# Designing a minibinder for an RNA 2',3'-cyclic phosphodiesterase

How can a small protein complement a surface where positive charges lie among aromatic rings, aliphatic side chains and exposed backbone? Covering the nonpolar groups is favorable, but polar groups that lose their water need new partners. This is the problem that the RNA 2',3'-cyclic phosphodiesterase from Stackebrandtia poses to a 64-residue minibinder.

Target sequence: MSVIQWKGTYRLFAAIRPPRDAIDHLTDYLTDLHVAVPWSRCLRYDLWHVTVAYLGETETDRVGRIGEAMRSAVEHTSLLRLALSGGGRWGRGRYNIVYTGLSGEVDRLVGLAMRTRVAFDEVGQDYDRKQYRPHLTLAPASARLGNAESAEDLFTLRRYQGPEWTVSSVGLYNSVVHPELRYDLIDSVELG

Starting binder: FEFPFETFEDFEGFMLLTIDNMSFEEFKALFDKAREKFPGQGEELEELEELFKEYQAFFSDEDR

Predicted starting complex, target first:
């Protein structure tokens, strides 16, 4: 049962996963894009998530304290209503990253992420301190996306509006690298 | 830490899929090892590393 990645440690992050119907709605919309074959081949929808906090390499014996901090952060948080909405692109040379944004109770999600950081600070847990901008990253686009194709796809993605869904929990995940990227749920904390 | 990627394509795919969940220190270490293991891939590694640097800056106006 060993993970080949980091001996004696995890690569942890806290995240929300959209439900299947939200994923299916976006996936169907994406089939209408004028995207070259490559990024459809990179769609690992089983990896799609909205990060709440990135902890990184963490000793496995900290998981209990991390879980307790996450429970504290959500203790009085009612369910959230979100939708995948809009999108953007990050490009450099042959590489592109495509993402969707969020609509709905986004300010409440940002508040939850900030409370999670406070809870981690209180237990001495390190995390990535970059400004929090919630989004969902799609599979990587092909290295060969043309500028015209990329602009047309970005225009179409900016118009995307998915169905609303309920956030009822935040998961703590371990990122397993080999033999292929996989996110293993380590703990889950309930809203509501 | 162990570098588990046998081919450049495996490394490339992993980096693109994990871009949301990686600290600056983690990605720097991974690119340093990738340059050692895949010396013929310098141009691709430079482009990918610059993408990660821009993503780490995430707050640029380019994607807003």
């Amino acid at each position: 049962m060993s993970v080949i990645q980091w001996k004696g440690t995890y690569r942890l992050f806290a995240a929300i996963r959209p439900p299947r119907d939200a994923i299916d709605h976006l996936t169907d919309y994406l089939t209408d894009l004028h995207v070259a074959v490559p990024w459809s081949r990179c769609l690992r929808y089983d990896l799609w998530h909205v990060t709440v906090a990135y902890l990184g390499e963490t000793e496995t014996d900290r998981v209990g304290r991390i879980g307790e901090a996450m429970r504290s952060a959500v203790e009085h948080t009612s369910l959230l209503r979100l939708a995948l909405s809009g999108g953007g692109r990050w490009g450099r040379g042959r590489y592109n990253i495509v993402y969707t944004g969020l609509s709905g109770e986004v300010d409440r999600l940002v508040g939850l992420a900030m409370r999670t950081r406070v809870a981690f600070d209180e237990v001495g847990q390190d995390y990535d301190r970059k400004q929090y901008r919630p989004h969902l990253t799609l599979a990587p686009a092909s290295a060969r996306l043309g500028n015209a194709e990329s602009a047309e796809d970005l225009f179409t993605l900016r118009r995307y509006q998915g169905p609303e869904w309920t956030v009822s929990s935040v998961g703590l995940y371990n990122s397993v690298v080999h033999p292929e990227l996989r996110y293993d749920l380590i703990d889950s904390v309930e809203l509501g | 830490f162990e570098f588990p990627f046998e081919t450049f394509e495996d490394f490339e795919g992993f980096m693109l899929l994990t871009i949301d969940n990686m600290s600056f220190e983690e990605f720097k270490a991974l690119f340093d090892k990738a340059r050692e293991k895949f010396p013929g891939q310098g141009e691709e590694l430079e482009e990918l590393e610059e993408l990660f640097k821009e993503y780490q800056a995430f707050f640029s106006d380019e994607d807003r």

All structures and outcomes here are computed predictions, with no laboratory measurement behind them. Each trial changes the binder and is compared with the parent sequence, the best design up to that point.

## Helix 1 and the target loop around A141

Trial 1 changes L to Q at position 17, and the design ranks better. The leucine, in helix 1, rests against target R44, L47, P140 and L181. Glutamine keeps the L47 contact and reaches target A141, hydrogen bonding to its backbone. An amide probably suits this spot because it can satisfy a backbone polar group, which leucine cannot. Q17 is carried forward.

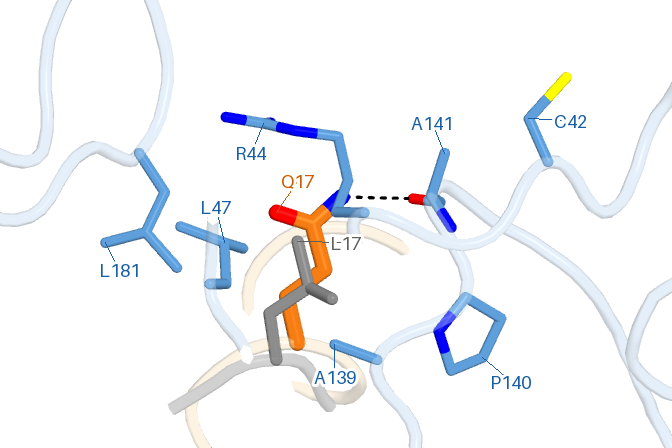
L to Q at position 17 near target R44, L47, P140 and A141, with the old side chain gray, the new one orange and target residues blue. Throughout, dashed lines are the polar contacts of just the one model drawn; the text goes by what most predictions agree on, which may be fewer bonds.

## Helix 3 along target W90 and Y95

Trial 2 combines L to A at position 51 with F to Y at position 58, and scores far below the parent sequence. Binder L51 lies across target W90, Y95 and I97, whereas alanine no longer reaches I97. The new tyrosine stays on W90 and hydrogen bonds to target Y99, but stops packing against target R133. Either loss of packing could be responsible.

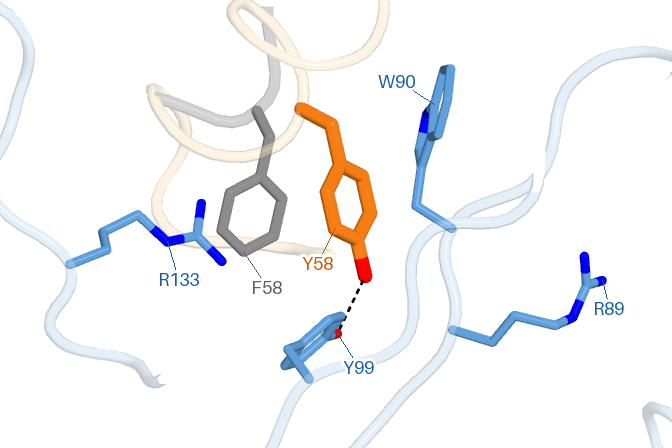
F to Y at position 58, with target W90, Y99 and R133.

Trial 3 pairs E to L at position 44 with L to A at position 51, and also ranks far worse. Leucine gives up the glutamate's salt bridges to target R94 and R144, while alanine again falls short of target I97. The shared alanine is a suspect in both trials, although neither isolates it.

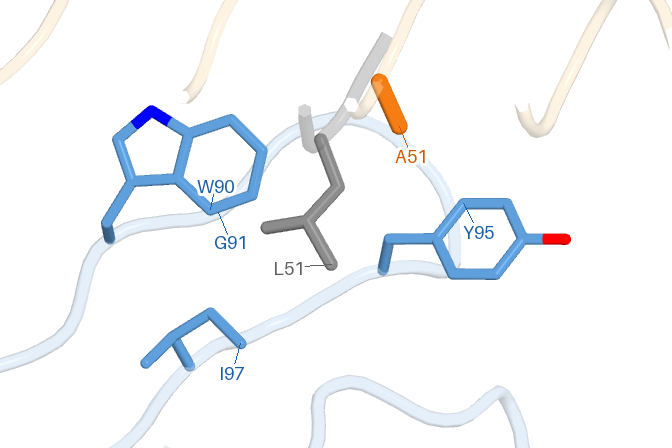
L to A at position 51, with target W90, Y95 and I97.

Trial 4, E to V at position 50 and F to L at position 58, comes out far behind in the prediction. Valine finds target R92, where glutamate has no lasting contact. Leucine touches target W90 and Y99 but loses the phenylalanine's packing and backbone hydrogen bond with target R133. That loss plausibly matters, though the valine may also contribute.

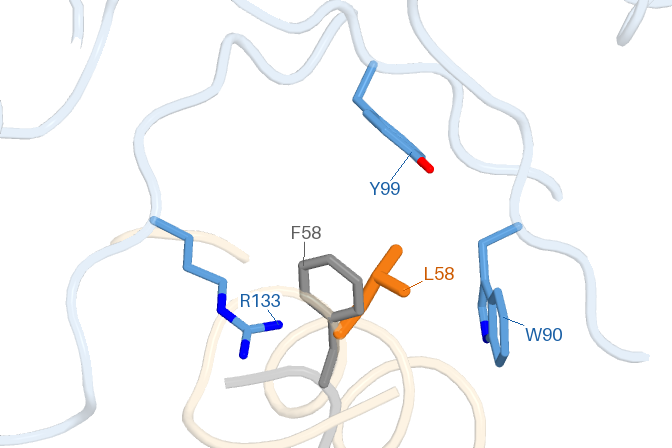
F to L at position 58, with target W90, Y99 and R133.

## The loop after helix 1 and the N terminus

Trial 5 changes N to L at position 21 and E to D at position 47, and ranks about level with the parent sequence. In the binder loop, leucine trades a hydrogen bond to target Y183 for packing against it and H49, while staying on F13 and Y54. In helix 3, aspartate preserves the salt bridge to target R94 but loses the hydrogen bond to its backbone. Neither change is kept.

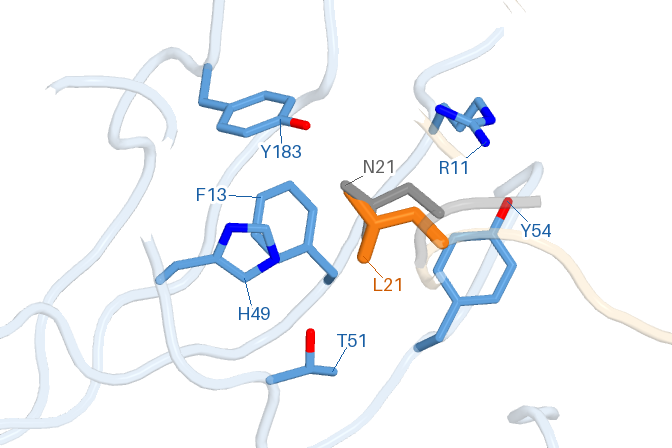
N to L at position 21, with target F13, H49, Y54 and Y183.

Trial 6, F to M at position 1, leaves the ranking essentially unchanged. Phenylalanine contacts target V3, while methionine only grazes target R11 and E57, suggesting that this terminus contributes little. The parent sequence stays.

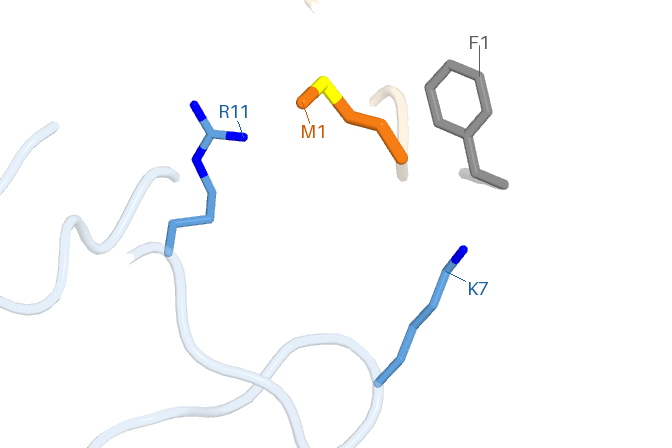
F to M at position 1 near target K7 and R11, with the old binder laid onto the new pose.

## Helix 3 and the basic target loops

Trial 7 changes E to S at position 9 and F to S at position 59, and is predicted to bind far more weakly. Position 9, in helix 1, makes no consistent target contact with either residue. Binder F59, however, nestles among target W90, K130, R133 and H135, and its backbone hydrogen bonds to that of Q131. Serine loses all of this, making the missing ring the likelier cause.

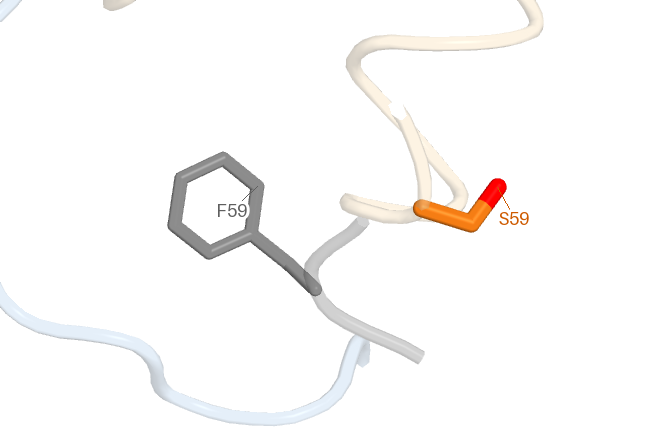
F to S at position 59, with the old binder laid onto the new pose and no target residue near enough to draw.

Trial 8 changes E to D at position 54, and the result ranks far worse. Both acids touch target W90 and form a salt bridge with R92, but only glutamate contacts G91 and hydrogen bonds to its backbone. Elsewhere, binder L16 leaves target I97 and binder F59 leaves target K130. Since the charge is conserved, side-chain reach or geometry appears to matter.

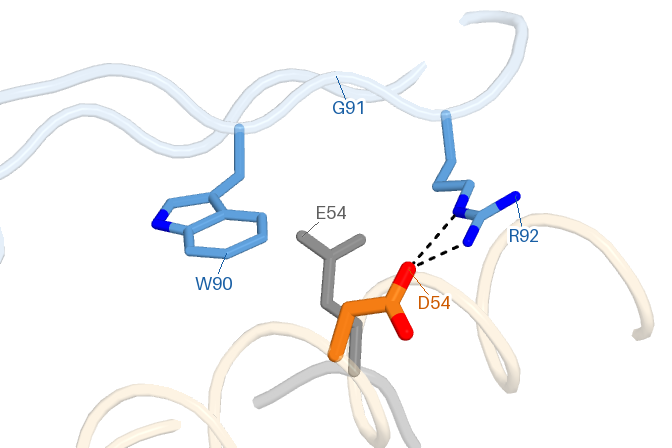
E to D at position 54, with target W90, G91 and R92.

Trial 9 brings together F to L at position 1, E to Q at position 44 and L to Y at position 48, scoring far below the parent sequence. The terminal leucine finds no stable partner, and glutamine loses the salt bridges to target R94 and R144. Tyrosine meets target Y95 as its predecessor does, but binder L51 loses its own contact with Y95. Crowding by the larger ring is one possible explanation.

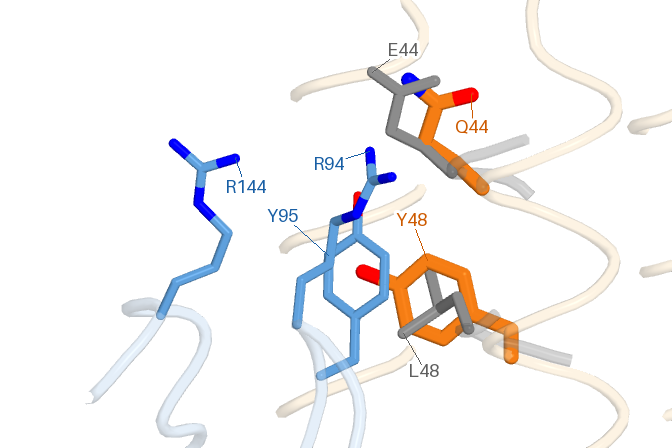
E to Q at position 44 and L to Y at position 48, with target R94, Y95 and R144.

Trial 10, with N to A at position 21, E to K at position 44 and L to F at position 51, comes out far behind. Alanine loses contact with target F13 and Y54. Lysine puts a positive charge where glutamate pairs with target arginines, and binder E43 and E47 also lose their salt bridges to target R94. Phenylalanine retains the leucine's partners and adds target N96. Lost packing, charge repulsion and added bulk could each play a part.

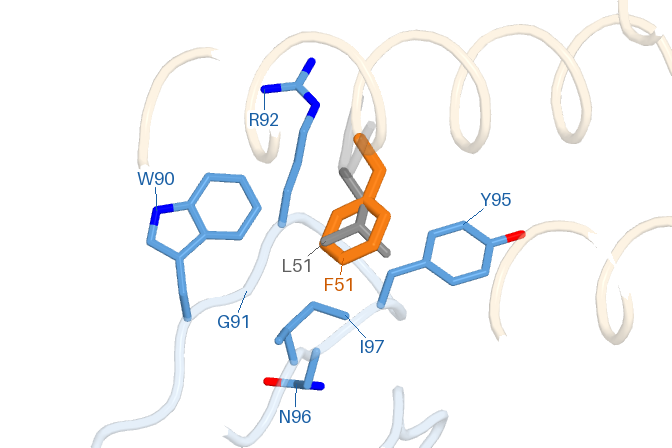
L to F at position 51, with target W90, Y95, N96 and I97.

## The target Y54 patch and the binder's flanking helices

Trial 11 makes the change N to L at position 21 alone, and ranks about the same as the parent sequence. Leucine sits among target F13, Y54 and Y183, and binder M22 gains a backbone hydrogen bond to target K130. The gains may just offset the losses, which include the hydrogen bond to Y183. The change is not adopted here.

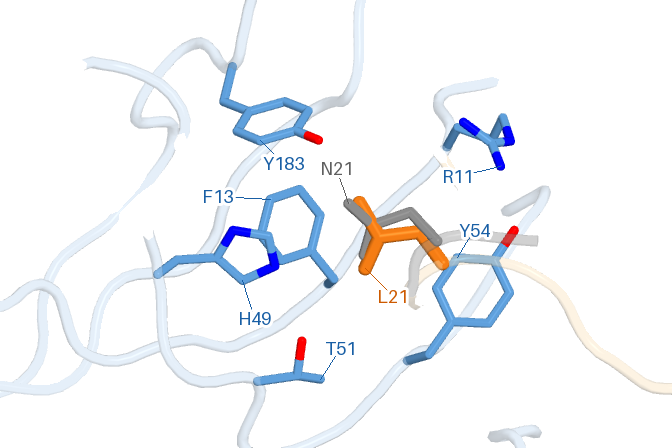
N to L at position 21, with target R11, F13, Y54 and Y183.

Trial 12 changes F to I at position 14, F to D at position 58 and D to Q at position 61, and predicted binding is far weaker. Isoleucine in helix 1 keeps target V177 and adds E180 and L181, while loop position 61 loses only a glancing contact with target Q131. Aspartate at 58 still touches target W90 but loses R133, despite their opposite charges. This fits a preference for phenylalanine there, without proving it.

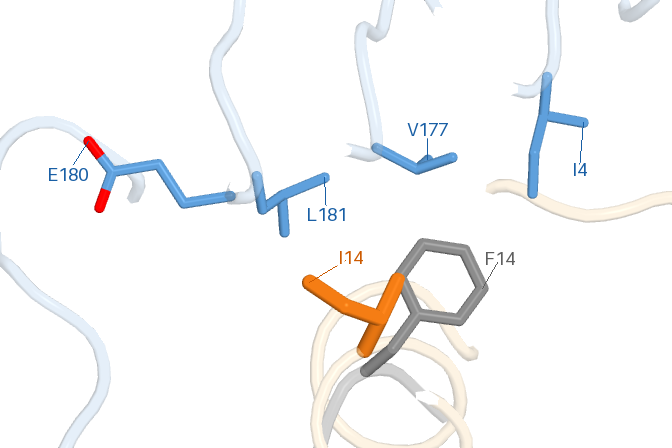
F to I at position 14, with target V177, E180 and L181.

Trial 13 combines F to Y at position 1, G to Y at position 13 and E to A at position 54, and ranks worse. Binder Y1 loses target V3, and Y13 merely brushes target C42 and R44. Alanine stays on target W90 but gives up the G91 hydrogen bond and R92 salt bridge, a plausible cost. The contacts do not explain why the drop is milder than with aspartate.

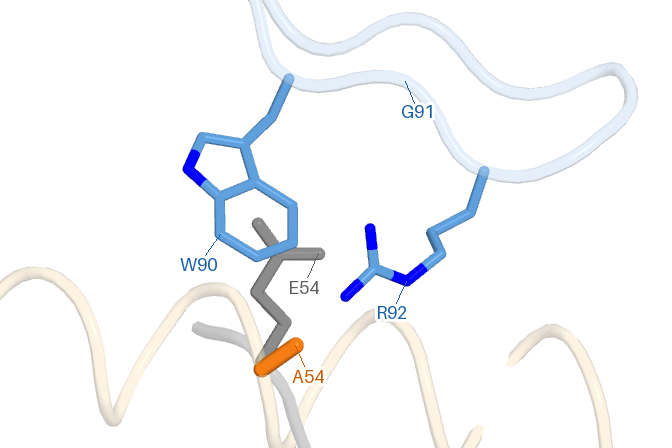
E to A at position 54, with target W90, G91 and R92.

Trial 14 changes N to L at position 21, S to T at position 23 and E to L at position 44, and comes out ahead in the prediction. Binder L21 again lies among target F13, Y54 and Y183. Threonine, with its extra methyl group, settles against target Y54 and D128, where serine only skims Y54. Binder L44 loses the salt bridges but stays against target R94. Because L21 alone is neutral, T23 is a plausible contributor, though it is not isolated. All three changes enter the parent sequence.

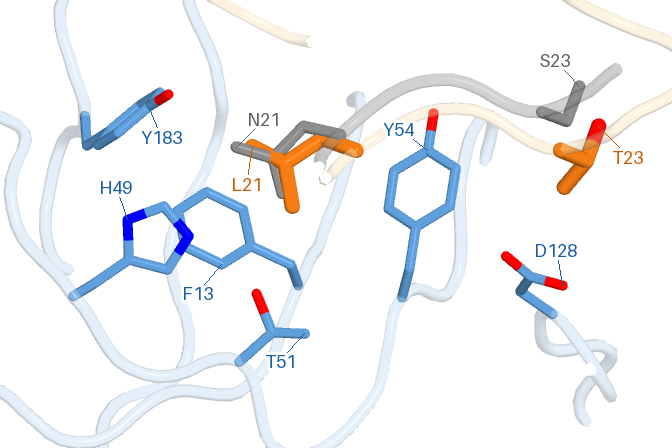
N to L at position 21 and S to T at position 23, with target F13, Y54, D128 and Y183.

Trial 15, F to M at position 1 and T to S at position 18, scores above this new parent sequence. Position 1 swaps a faint contact with target W6 for one with E57. In helix 1, threonine's packing against target L181 gives way to serine's light touch on R11 and L181. Meanwhile, binder F14 gains target L181, and binder E12 forms a salt bridge with target R144. A small shift of the helix might explain the gain, since the changed residues' own contacts do not. Both changes are kept.

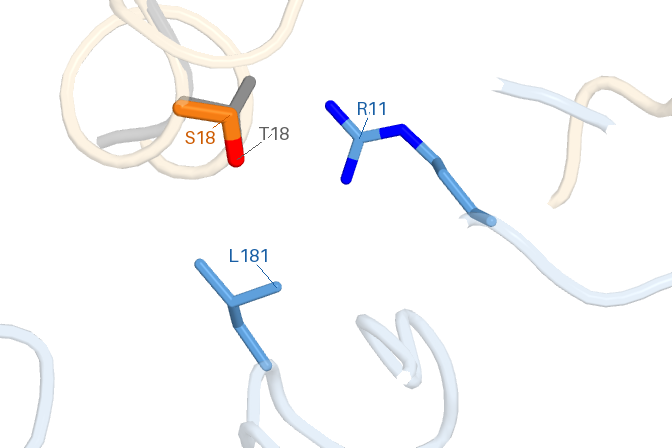
T to S at position 18, with target R11 and L181.

## The interface as a whole

The best design comes from trial 15 and carries M1, Q17, S18, L21, T23 and L44. It ranks far better than the start, and its interface is predicted with confidence.

Final binder: MEFPFETFEDFEGFMLQSIDLMTFEEFKALFDKAREKFPGQGELLEELEELFKEYQAFFSDEDR

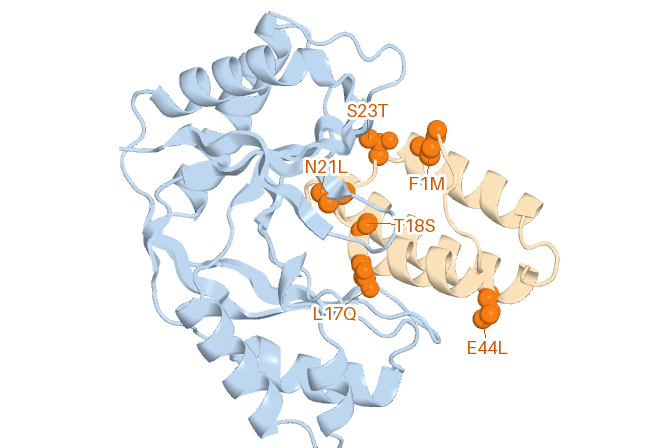
The final complex, with the target pale blue, the binder pale orange and side chains that differ from the start as orange spheres.

The predictions favor a nonpolar face on helix 3, with binder L51 across target W90, Y95 and I97, and binder F58 and F59 against target W90 and R133. Every design replacing one of these falls far behind, though always with other changes present. Single changes give firmer support for glutamate at binder position 54, long enough to reach the target G91 backbone, and glutamine at 17, bonding to the target backbone around P140 and A141.

The binder loop accepts asparagine or leucine at 21, and the favored combination includes threonine at 23, against target Y54. Binder acids E12, E43 and E47 pair with target arginines, while position 44 can be leucine in that same combination. The predictions argue against shortening E54, and more tentatively against changing the size or polarity of the nonpolar side chains on helix 3 or placing a positive charge beside target R94.